Binder candidates against the C-terminal helices of a Bacillota methyltransferase

A tryptophan is the most distinctive residue of this site, a broad aromatic surface among leucines, lysines and glutamates. The target is a SAM-dependent methyltransferase from Bacillota, one of the enzymes that transfer a methyl group from S-adenosylmethionine; the chain used may be a single domain of it. The binder is a 64-residue minibinder. Every structure and every binding outcome below came from a prediction model, and none was measured.

Target sequence: MKLSTRLHTIFEMVQDNCIAADIGCDHGLLPIALIQAGKCSHVYACDMRKGPLSRAQEAIAQCGLQDAITTRLCDGLQGLGDDVEVVIIAGMGFDTICHILTQGMDKVEHYKQIILQCNSRMEAMRRWLHENGFTIDAEELVKDHHYYQLLSVHKAPCTMREEQYLFGIHLDQHPLFKEYWTYILDKQKKL
Starting design: MLTIRQIRIQLLYIRKGLRKMGSSVSPELIKLVDEVAKDVSDEDLERFKKTDPELVEDYLKRFN

Computed backbone of the complex, before any changes:
């Protein structure tokens, strides 16, 4: 079973030797990959929807990983234990990510790493993170059918320059940076 | 949906930011933003802040 380029990039960003939670785990592909590669000792596969979660449970069982992956039908961070070190919140909109982080702020302070994939409004996402006391530790830019930006963050205050909200902290050194901003500017010419 | 003025404000912020990044971005990207935004100048943003302050504030909240 093969991860999409987006999911593979998230996989690579997860720190080694951790207990992770995948919020909105869908069909469980990322949790399974994290355990099989030995990156995580345990994974919580969380989703609010019974259908995707049931399919995740089936896939986990077929791989024999029921002892290493715990499924949870839960809303955001609500069902996570104190053992979770890394949280993945991917494939969600800006308002949803902010809601999840706000509702779980007591837990958020203790996570070593939070990986975010916000579907749009990346300037707003970085601005919100800065304003709410998060540090952006790493960034990735991925092209699949669409461009995706991924952030690895943790709860600690930082400084940011105004241009970094839009362009990122280190993305100007990314191989896709020029291609992405060329694409954005070409779209503006057509208006 | 973005208006023509919102698009122009977006272009000014993109150009300003890329120029602040300087040599870390490619000369081709700088030339492209200068071409796309050729009808607006860095001074136009200060004028927009005076003539259309709510529009500038709305852009700063919603850019992307």
């Amino acid at each position: 079973m093969k991860l999409s380029t987006r999911l593979h990039t998230i996989f690579e960003m997860v720190q080694d030797n951790c207990i992770a939670a995948d919020i909105g785990c869908d069909h469980g592909l990322l949790p399974i990959a994290l355990i099989q590669a030995g990156k995580c000792s345990h994974v919580y596969a969380c989703d609010m929807r019974k259908g995707p979660l049931s399919r995740a449970q089936e896939a986990i069982a077929q791989c024999g990983l029921q002892d290493a992956i715990t499924t949870r039908l839960c809303d955001g961070l609500q069902g996570l234990g104190d053992d979770v070190e890394v949280v993945i919140i991917a494939g969600m909109g800006f308002d949803t990510i902010c809601h999840i982080l706000t509702q779980g702020m007591d837990k958020v302070e203790h996570y070593k790493q939070i990986i975010l994939q916000c579907n749009s409004r990346m300037e707003a996402m970085r601005r919100w993170l800065h304003e709410n006391g998060f540090t952006i530790d790493a960034e990735e830019l991925v092209k699949d059918h669409h461009y995706y930006q991924l952030l690895s963050v943790h709860k600690a205050p930082c400084t940011m320059r105004e241009e970094q909200y839009l362009f990122g902290i280190h993305l100007d050194q990314h191989p896709l940076f020029k291609e992405y901003w060329t694409y954005i500017l070409d779209k503006q010419k057509k208006l | 949906m973005l208006t023509i003025r919102q698009i122009r404000i977006q272009l000014l912020y993109i150009r300003k930011g890329l120029r602040k990044m300087g040599s870390s971005v490619s000369p081709e990207l700088i030339k492209l933003v200068d071409e796309v935004a050729k009808d607006v100048s860095d001074e136009d943003l200060e004028r927009f802040k005076k003539t259309d302050p709510e529009l500038v504030e709305d852009y700063l909240k919603r850019f992307n």

The tryptophan is target Trp181. In the modelled starting complex, binder helix 1 laid Ile14 on Phe167, Trp181 and Leu185 of the target, with Leu18 and Met21 also on Phe167. Helix 2 added Leu29 on Trp181, and Leu32 and Val33 on Leu185. Charge pairs framed this greasy core: binder Glu28 with target Lys178, and binder Glu35 with target Lys189. Each candidate below was built on the parent, meaning the best design so far, and replaced it only if predicted to bind better.

The first candidate carried K20Y + S26Q + F63N. Lys20, on helix 1, lay against target Glu163; Ser26, in the loop after that helix, touched Lys178; Phe63, near the C-terminus, had no lasting contact. With these substitutions introduced, the predicted verdict for binding was severe impairment, and the parent stayed. The model found no dependable pose, so no new contacts can be described. Losing the positive charge opposite Glu163 probably hurt.

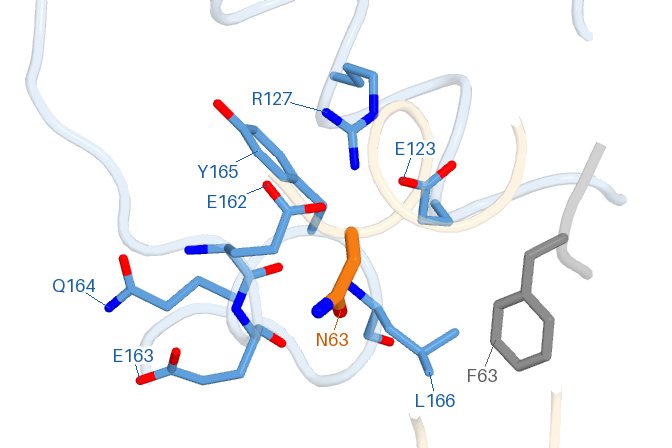
Close-up of F63N laid onto the parent's pose, near target Glu123, Arg127 and Leu166, with the old side chain in gray, the new one in orange and target residues in blue. The close-ups each come from a single predicted structure, whose polar contacts are dashed; the text goes by what most predictions agree on, which may be fewer bonds.

The next candidate combined E28L + F63Q + N64Q. Glu28, on helix 2, formed a salt bridge with target Lys178. Phe63 made no steady contact, and Asn64, the last residue, only grazed Arg121, Met122, Glu123 and Leu166. Predicted binding after the three substitutions was far weaker, so the parent was kept. Again the binder could not be placed reliably. Leucine cannot answer the charge of Lys178, which is a likely part of the loss.

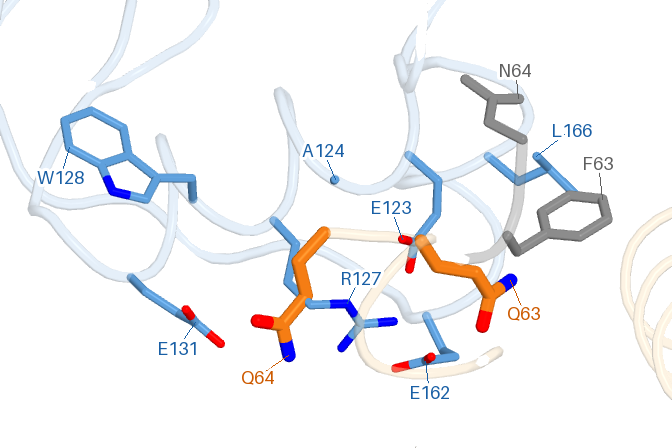
Close-up of N64Q and F63Q laid onto the parent's pose, with target Glu123, Arg127, Trp128 and Leu166 among the residues drawn.

G17M + L60K + N64W followed. Gly17, on helix 1, brushed Glu163 and Phe167 of the target; Leu60, on the final helix, came lightly near Glu123 and Arg127; Asn64 made the same marginal contacts as before. Computed against the parent, the outcome was strongly negative for binding, and the parent remained. No trustworthy arrangement emerged. Methionine is far bulkier than glycine and may have crowded the helix against the target.

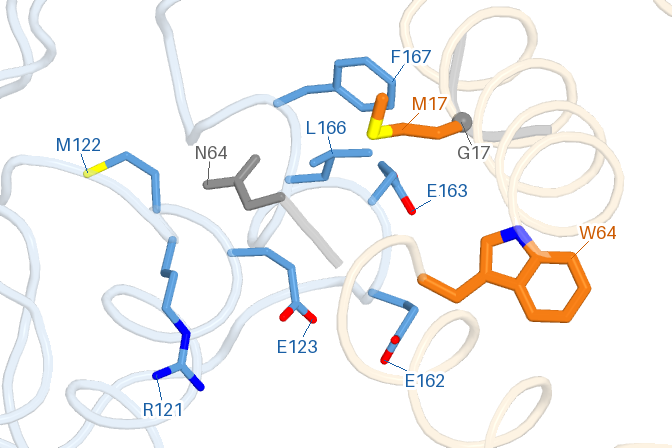
Close-up of G17M and N64W laid onto the parent's pose, with target Arg121, Glu163, Leu166 and Phe167 among the residues drawn.

The candidate after that held M21P + S26Q + E35K. Met21, near the end of helix 1, covered target Phe167, Asp172 and Phe177. Ser26 rested on Lys178, and Glu35, on helix 2, was paired with Lys189. With all three introduced, the predicted verdict was again a large impairment, and nothing was carried forward. The interface could not be modelled with any certainty. E35K set a positive charge where a negative one had faced a lysine, a plausible source of repulsion.

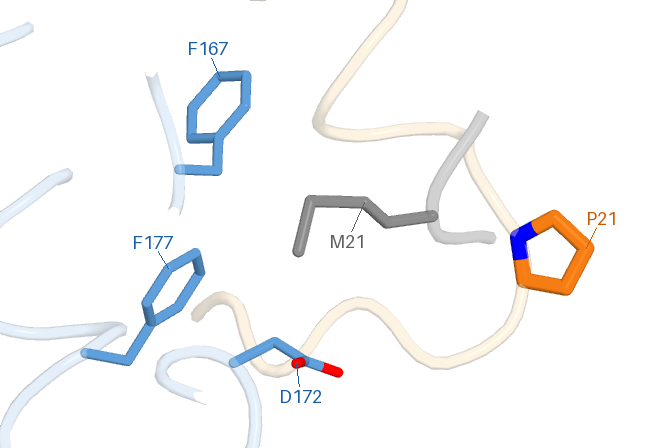
Close-up of M21P laid onto the parent's pose, with target Phe167, Asp172 and Phe177.

V33T + N64Q was a smaller change. Val33, on helix 2, sat on target Leu185, while Asn64 grazed the region around Arg121 and Leu166. Predicted binding after the pair was much weaker, leaving the parent in place. No settled pose was available to show why. Threonine is close to valine in size but brings a polar hydroxyl to a greasy contact; that may have contributed, though it hardly accounts for so large a drop.

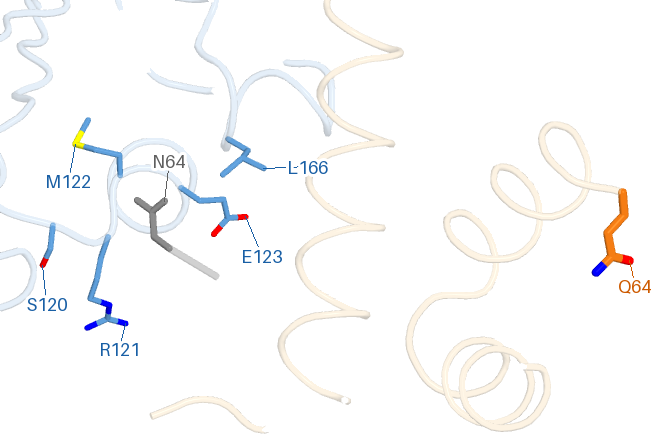
Close-up of N64Q laid onto the parent's pose, with target Ser120, Arg121, Met122, Glu123 and Leu166.

Q10N + G17P + L18Q altered helix 1 alone. Gln10 only skimmed target Gln188, Gly17 brushed Glu163 and Phe167, and Leu18 pressed on Phe167. Computed against the parent, the outcome was heavily negative for binding, and the parent stood. The contacts were left undefined. Proline tends to break a helix, and glutamine is a polar partner for Phe167; either could have been responsible.

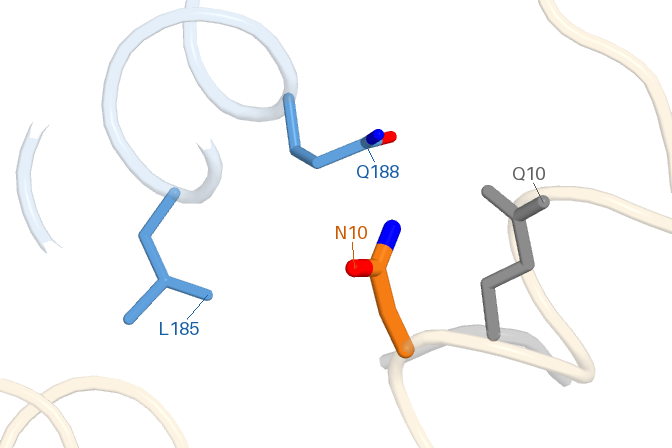
Close-up of Q10N laid onto the parent's pose, with target Leu185 and Gln188.

I7A + L29F came next. Ile7, near the start of helix 1, packed against target Leu191, and Leu29, on helix 2, against Trp181. With both introduced, the predicted verdict was a marked impairment, and the parent was retained. The model gave no pose worth reading in detail. Alanine offers much less surface than isoleucine, while phenylalanine is bulkier than leucine; the two effects cannot be separated here.

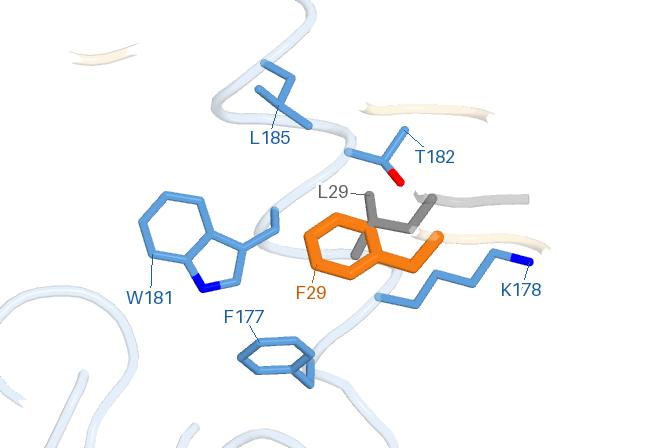
Close-up of L29F, with target Phe177, Lys178, Trp181, Thr182 and Leu185.

Another candidate brought L29T + L60T + F63M. Leu29 covered target Trp181, Leu60 lay loosely near Glu123 and Arg127, and Phe63 touched nothing consistently. Predicted binding after these substitutions was far weaker, so the parent did not change. Its placement was too uncertain to list contacts. Threonine is smaller and more polar than leucine, probably a poor cover for the tryptophan.

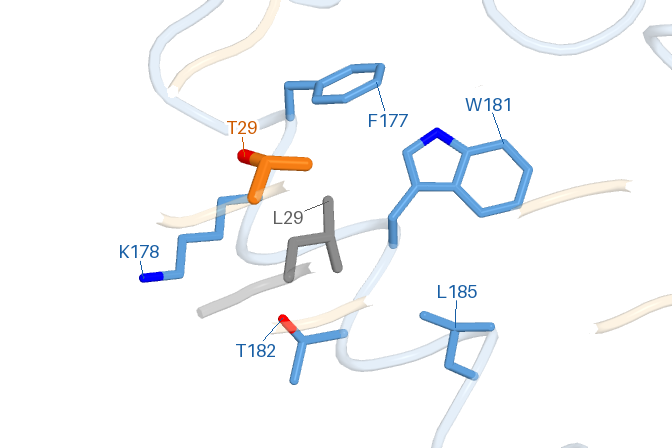
Close-up of L29T, with target Phe177, Lys178, Trp181, Thr182 and Leu185.

K20R + L32Q + E35M was then tried. Lys20 lay on target Glu163, Leu32 on Thr182 and Leu185, and Glu35 held its salt bridge with Lys189. Computed against the parent, the outcome was sharply negative for binding, and the parent was unchanged. The new contacts remained unresolved. K20R preserved the positive charge, so the likelier culprits are a polar glutamine against Leu185 and the loss of the charge facing Lys189.

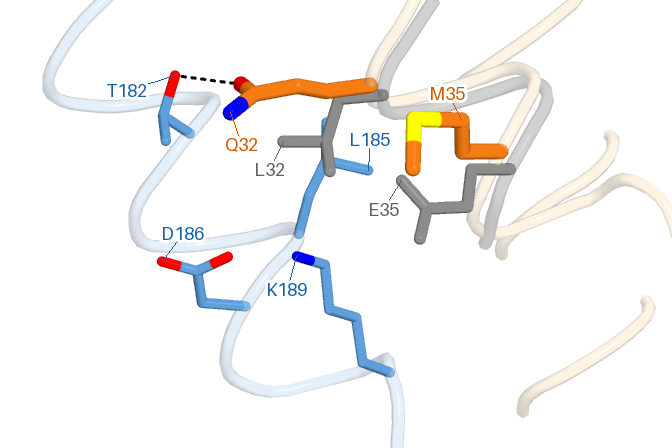
Close-up of L32Q and E35M, with target Thr182, Leu185, Asp186 and Lys189.

I7R + Q10F + Y13R changed three positions on helix 1. Ile7 packed on target Leu191, Gln10 barely met Gln188, and Tyr13 had no steady partner. With these introduced, the predicted verdict for binding was improvement, and the candidate became the parent. Arg7 hydrogen-bonded to Gln188 and still covered Leu191; Phe10 packed on Ile184 and Gln188; Arg13 formed salt bridges with Glu123 and Glu162, despite the like charge of Arg127 nearby. Added greasy surface and opposite charges probably helped, but the shares of the three are unknown.

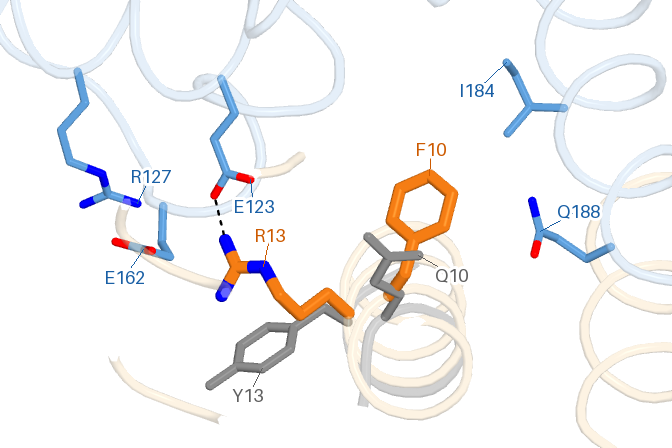
Close-up of Y13R and Q10F, with target Glu123, Arg127, Glu162, Ile184 and Gln188.

On this new parent, L18Q + L29E was introduced. Leu18 now packed on target Phe167 and Phe177, and Leu29 on Phe177 and Trp181. Predicted binding after the pair was far weaker, and the parent held. No credible complex was returned. A polar and a charged side chain had replaced two leucines facing aromatic residues, which likely cost the core its greasy contact.

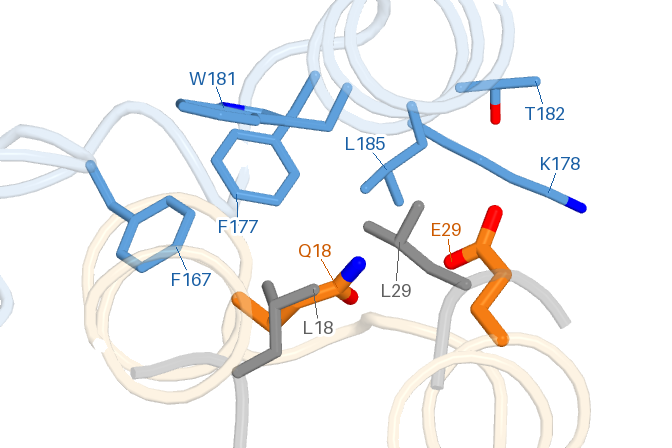
Close-up of L29E and L18Q laid onto the parent's pose, with target Phe167, Phe177 and Trp181 among the residues drawn.

R7Y + I14L + E28Q came after it. Arg7 bonded to target Gln188 and packed on Leu191, Ile14 sat on Phe167, Trp181 and Leu185, and Glu28 was bridged to Lys178. Computed against the parent, the outcome was strongly negative for binding, and the parent stayed. The pose shifted. Tyr7 kept a hydrogen bond to Gln188 and Leu14 kept all three contacts, but Gln28 merely grazed Lys178. Phe10 left Ile184, and Leu11 and Val36 left Gln188, while binder Phe48, Glu54 and Asp58 met Gln188, Ser120 and Arg121. The missing charge at 28 may have loosened the fit.

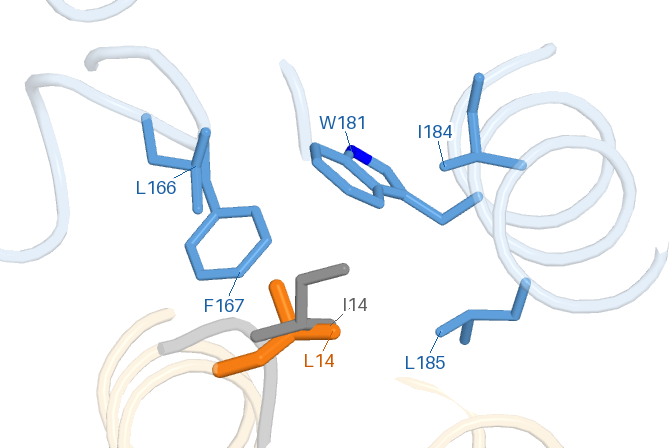
Close-up of I14L, with target Leu166, Phe167, Trp181, Ile184 and Leu185.

S26N + E28Q + L29E altered the loop and the start of helix 2. Ser26 touched target Lys178, Glu28 was bridged to the same lysine, and Leu29 covered Phe177 and Trp181. With these introduced, the predicted verdict was a severe impairment, and the parent was kept. The model could not settle the binder on the site. The negative charge had in effect moved from 28 to 29, probably trading greasy cover for a charge in the wrong place.

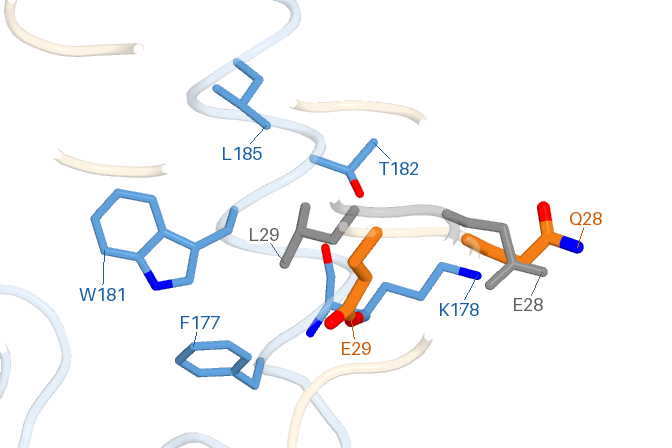
Close-up of L29E and E28Q, with target Phe177, Lys178, Trp181, Thr182 and Leu185.

E28M + L29M + N64K was the following candidate. Glu28 and Leu29 had the partners just described, and Asn64 still only grazed the target near Glu123 and Leu166. Predicted binding after the three was far weaker, and none was carried forward. No reliable contacts were seen. Methionine stays greasy at 29, so the lost charge opposite Lys178 is the more likely cause.

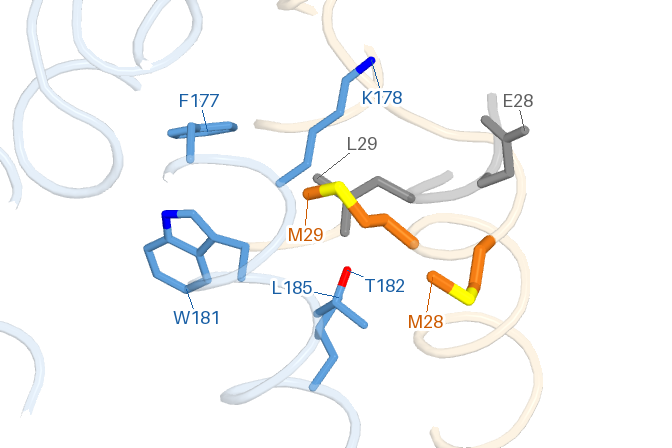
Close-up of L29M and E28M, with target Phe177, Lys178, Trp181, Thr182 and Leu185.

K20R + S26P + D39L touched three separate places. Lys20 packed on and was bridged to target Glu163, Ser26 rested on Lys178, and Asp39, late in helix 2, had no steady contact. Computed against the parent, the outcome was positive for binding, and this candidate became the parent. Arg20 kept the salt bridge, Pro26 kept to Lys178, and Leu39 lightly met Gln188 and Lys189. Phe10 gained Leu166 but left Gln188, Arg7 lost its bond to Gln188, and Arg13 lost Glu162. Removing a negative charge and adding greasy surface at 39 might have helped, but the contacts do not settle it.

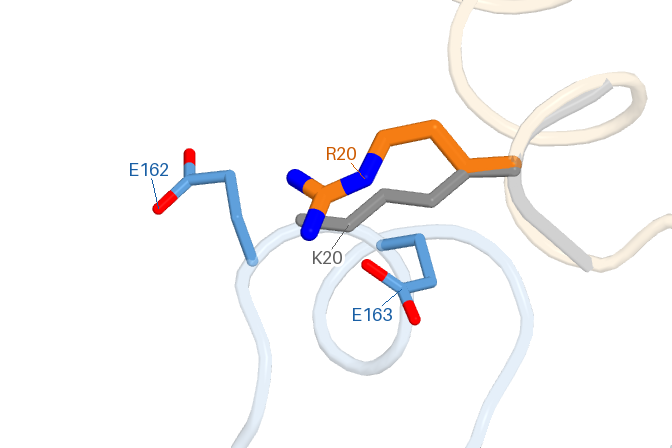
Close-up of K20R, with target Glu162 and Glu163.

L32F + V33A + K61R was built on that parent. Leu32 packed on target Thr182 and Leu185, Val33 on Leu185, and Lys61, on the last helix, met nothing steadily. With these introduced, the predicted verdict was impairment, plain but less drastic than in many others, and the parent stayed. Phe32 kept its contacts and added Asp186, Ala33 still reached Leu185, and Arg61 remained free. Met21 gained Glu163 and Leu39 gained Lys189. The contact list does not explain the loss; a bulkier ring beside a smaller alanine may have fitted less well.

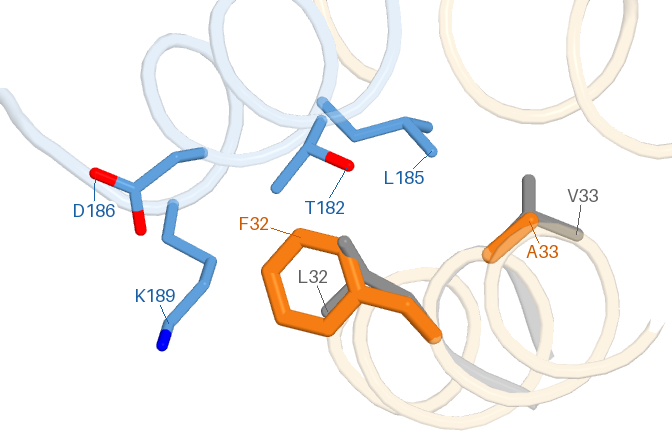
Close-up of L32F and V33A, with target Thr182, Leu185, Asp186 and Lys189.

L11V + R19H returned to helix 1. Leu11 lightly touched target Leu185 and Gln188, and Arg19 had no steady contact. Predicted binding after the two was stronger, and the candidate became the parent. Val11 packed on Gln188, Phe10 regained that residue, and His19 stayed free of the target. The smaller valine may have let the helix sit closer, although the effect of R19H was not isolated.

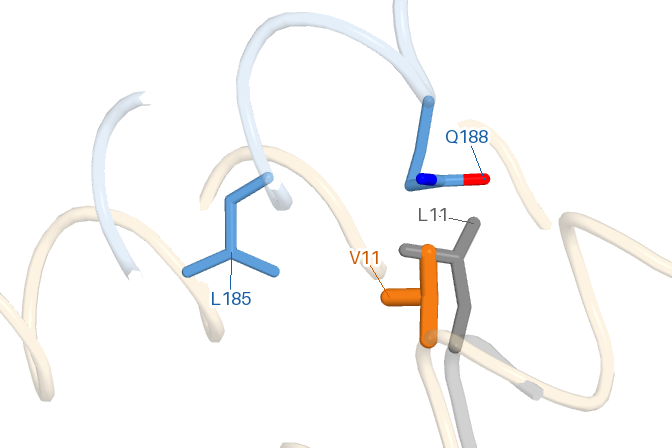
Close-up of L11V, with target Leu185 and Gln188.

I14Y + P26D + L29H was set on this parent. Ile14 lay on target Phe167, Trp181 and Leu185, Pro26 on Lys178, and Leu29 on Phe177, Lys178, Trp181 and Thr182. Computed against the parent, the outcome was strongly negative for binding, and the parent remained. No firm pose was obtained. Bulkier tyrosine and more polar histidine probably suited the greasy core poorly.

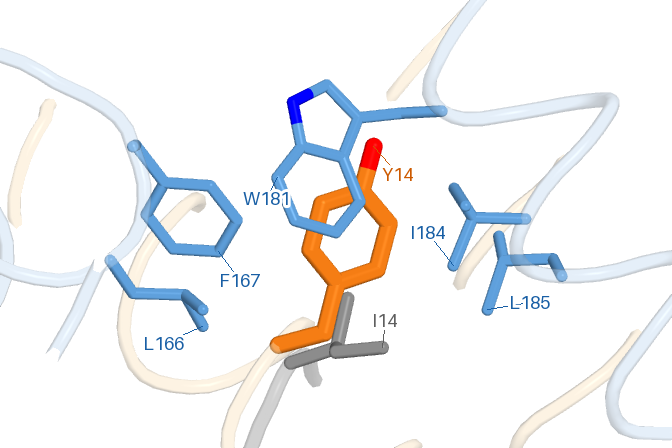
Close-up of I14Y, with target Leu166, Phe167, Trp181, Ile184 and Leu185.

The best design overall was therefore the parent carrying I7R + Q10F + L11V + Y13R + R19H + K20R + S26P + D39L, predicted to bind far better than the starting design. In its model, the Arg7 side chain hydrogen-bonded to the backbone of target Lys187 and Lys190.

Final design: MLTIRQRRIFVLRIRKGLHRMGSSVPPELIKLVDEVAKLVSDEDLERFKKTDPELVEDYLKRFN

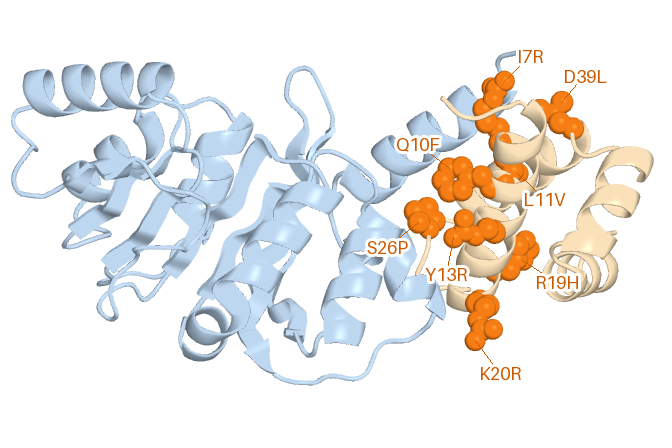
The whole final complex, with the target in pale blue, the binder in pale orange and the side chains that differ from the start as orange spheres.

What the predictions favor for this target is a greasy core with charges matched around it. Binder positions 14, 18, 29, 32 and 33 carry that core against Phe167, Phe177, Trp181 and Leu185, and the aliphatic residues already there were never bettered. Polar or charged replacements at 18 and 29 always came with large predicted losses, though always in company, and larger or smaller greasy ones at 29, 32 and 33 did no better. Phenylalanine at 10 suits Leu166, Ile184 and Gln188. Around the edge, a positive side chain is favored at 13 and 20, facing Glu123 and Glu163, and a negative one at 28, facing Lys178; every candidate that neutralized Glu28 fell far behind. Arginine at 7 and proline at 26 appeared in improved designs, but only alongside other substitutions, so their own worth remains open. Best avoided are proline within helix 1, polar groups facing the aromatic residues, and positive charge set against the target's lysines.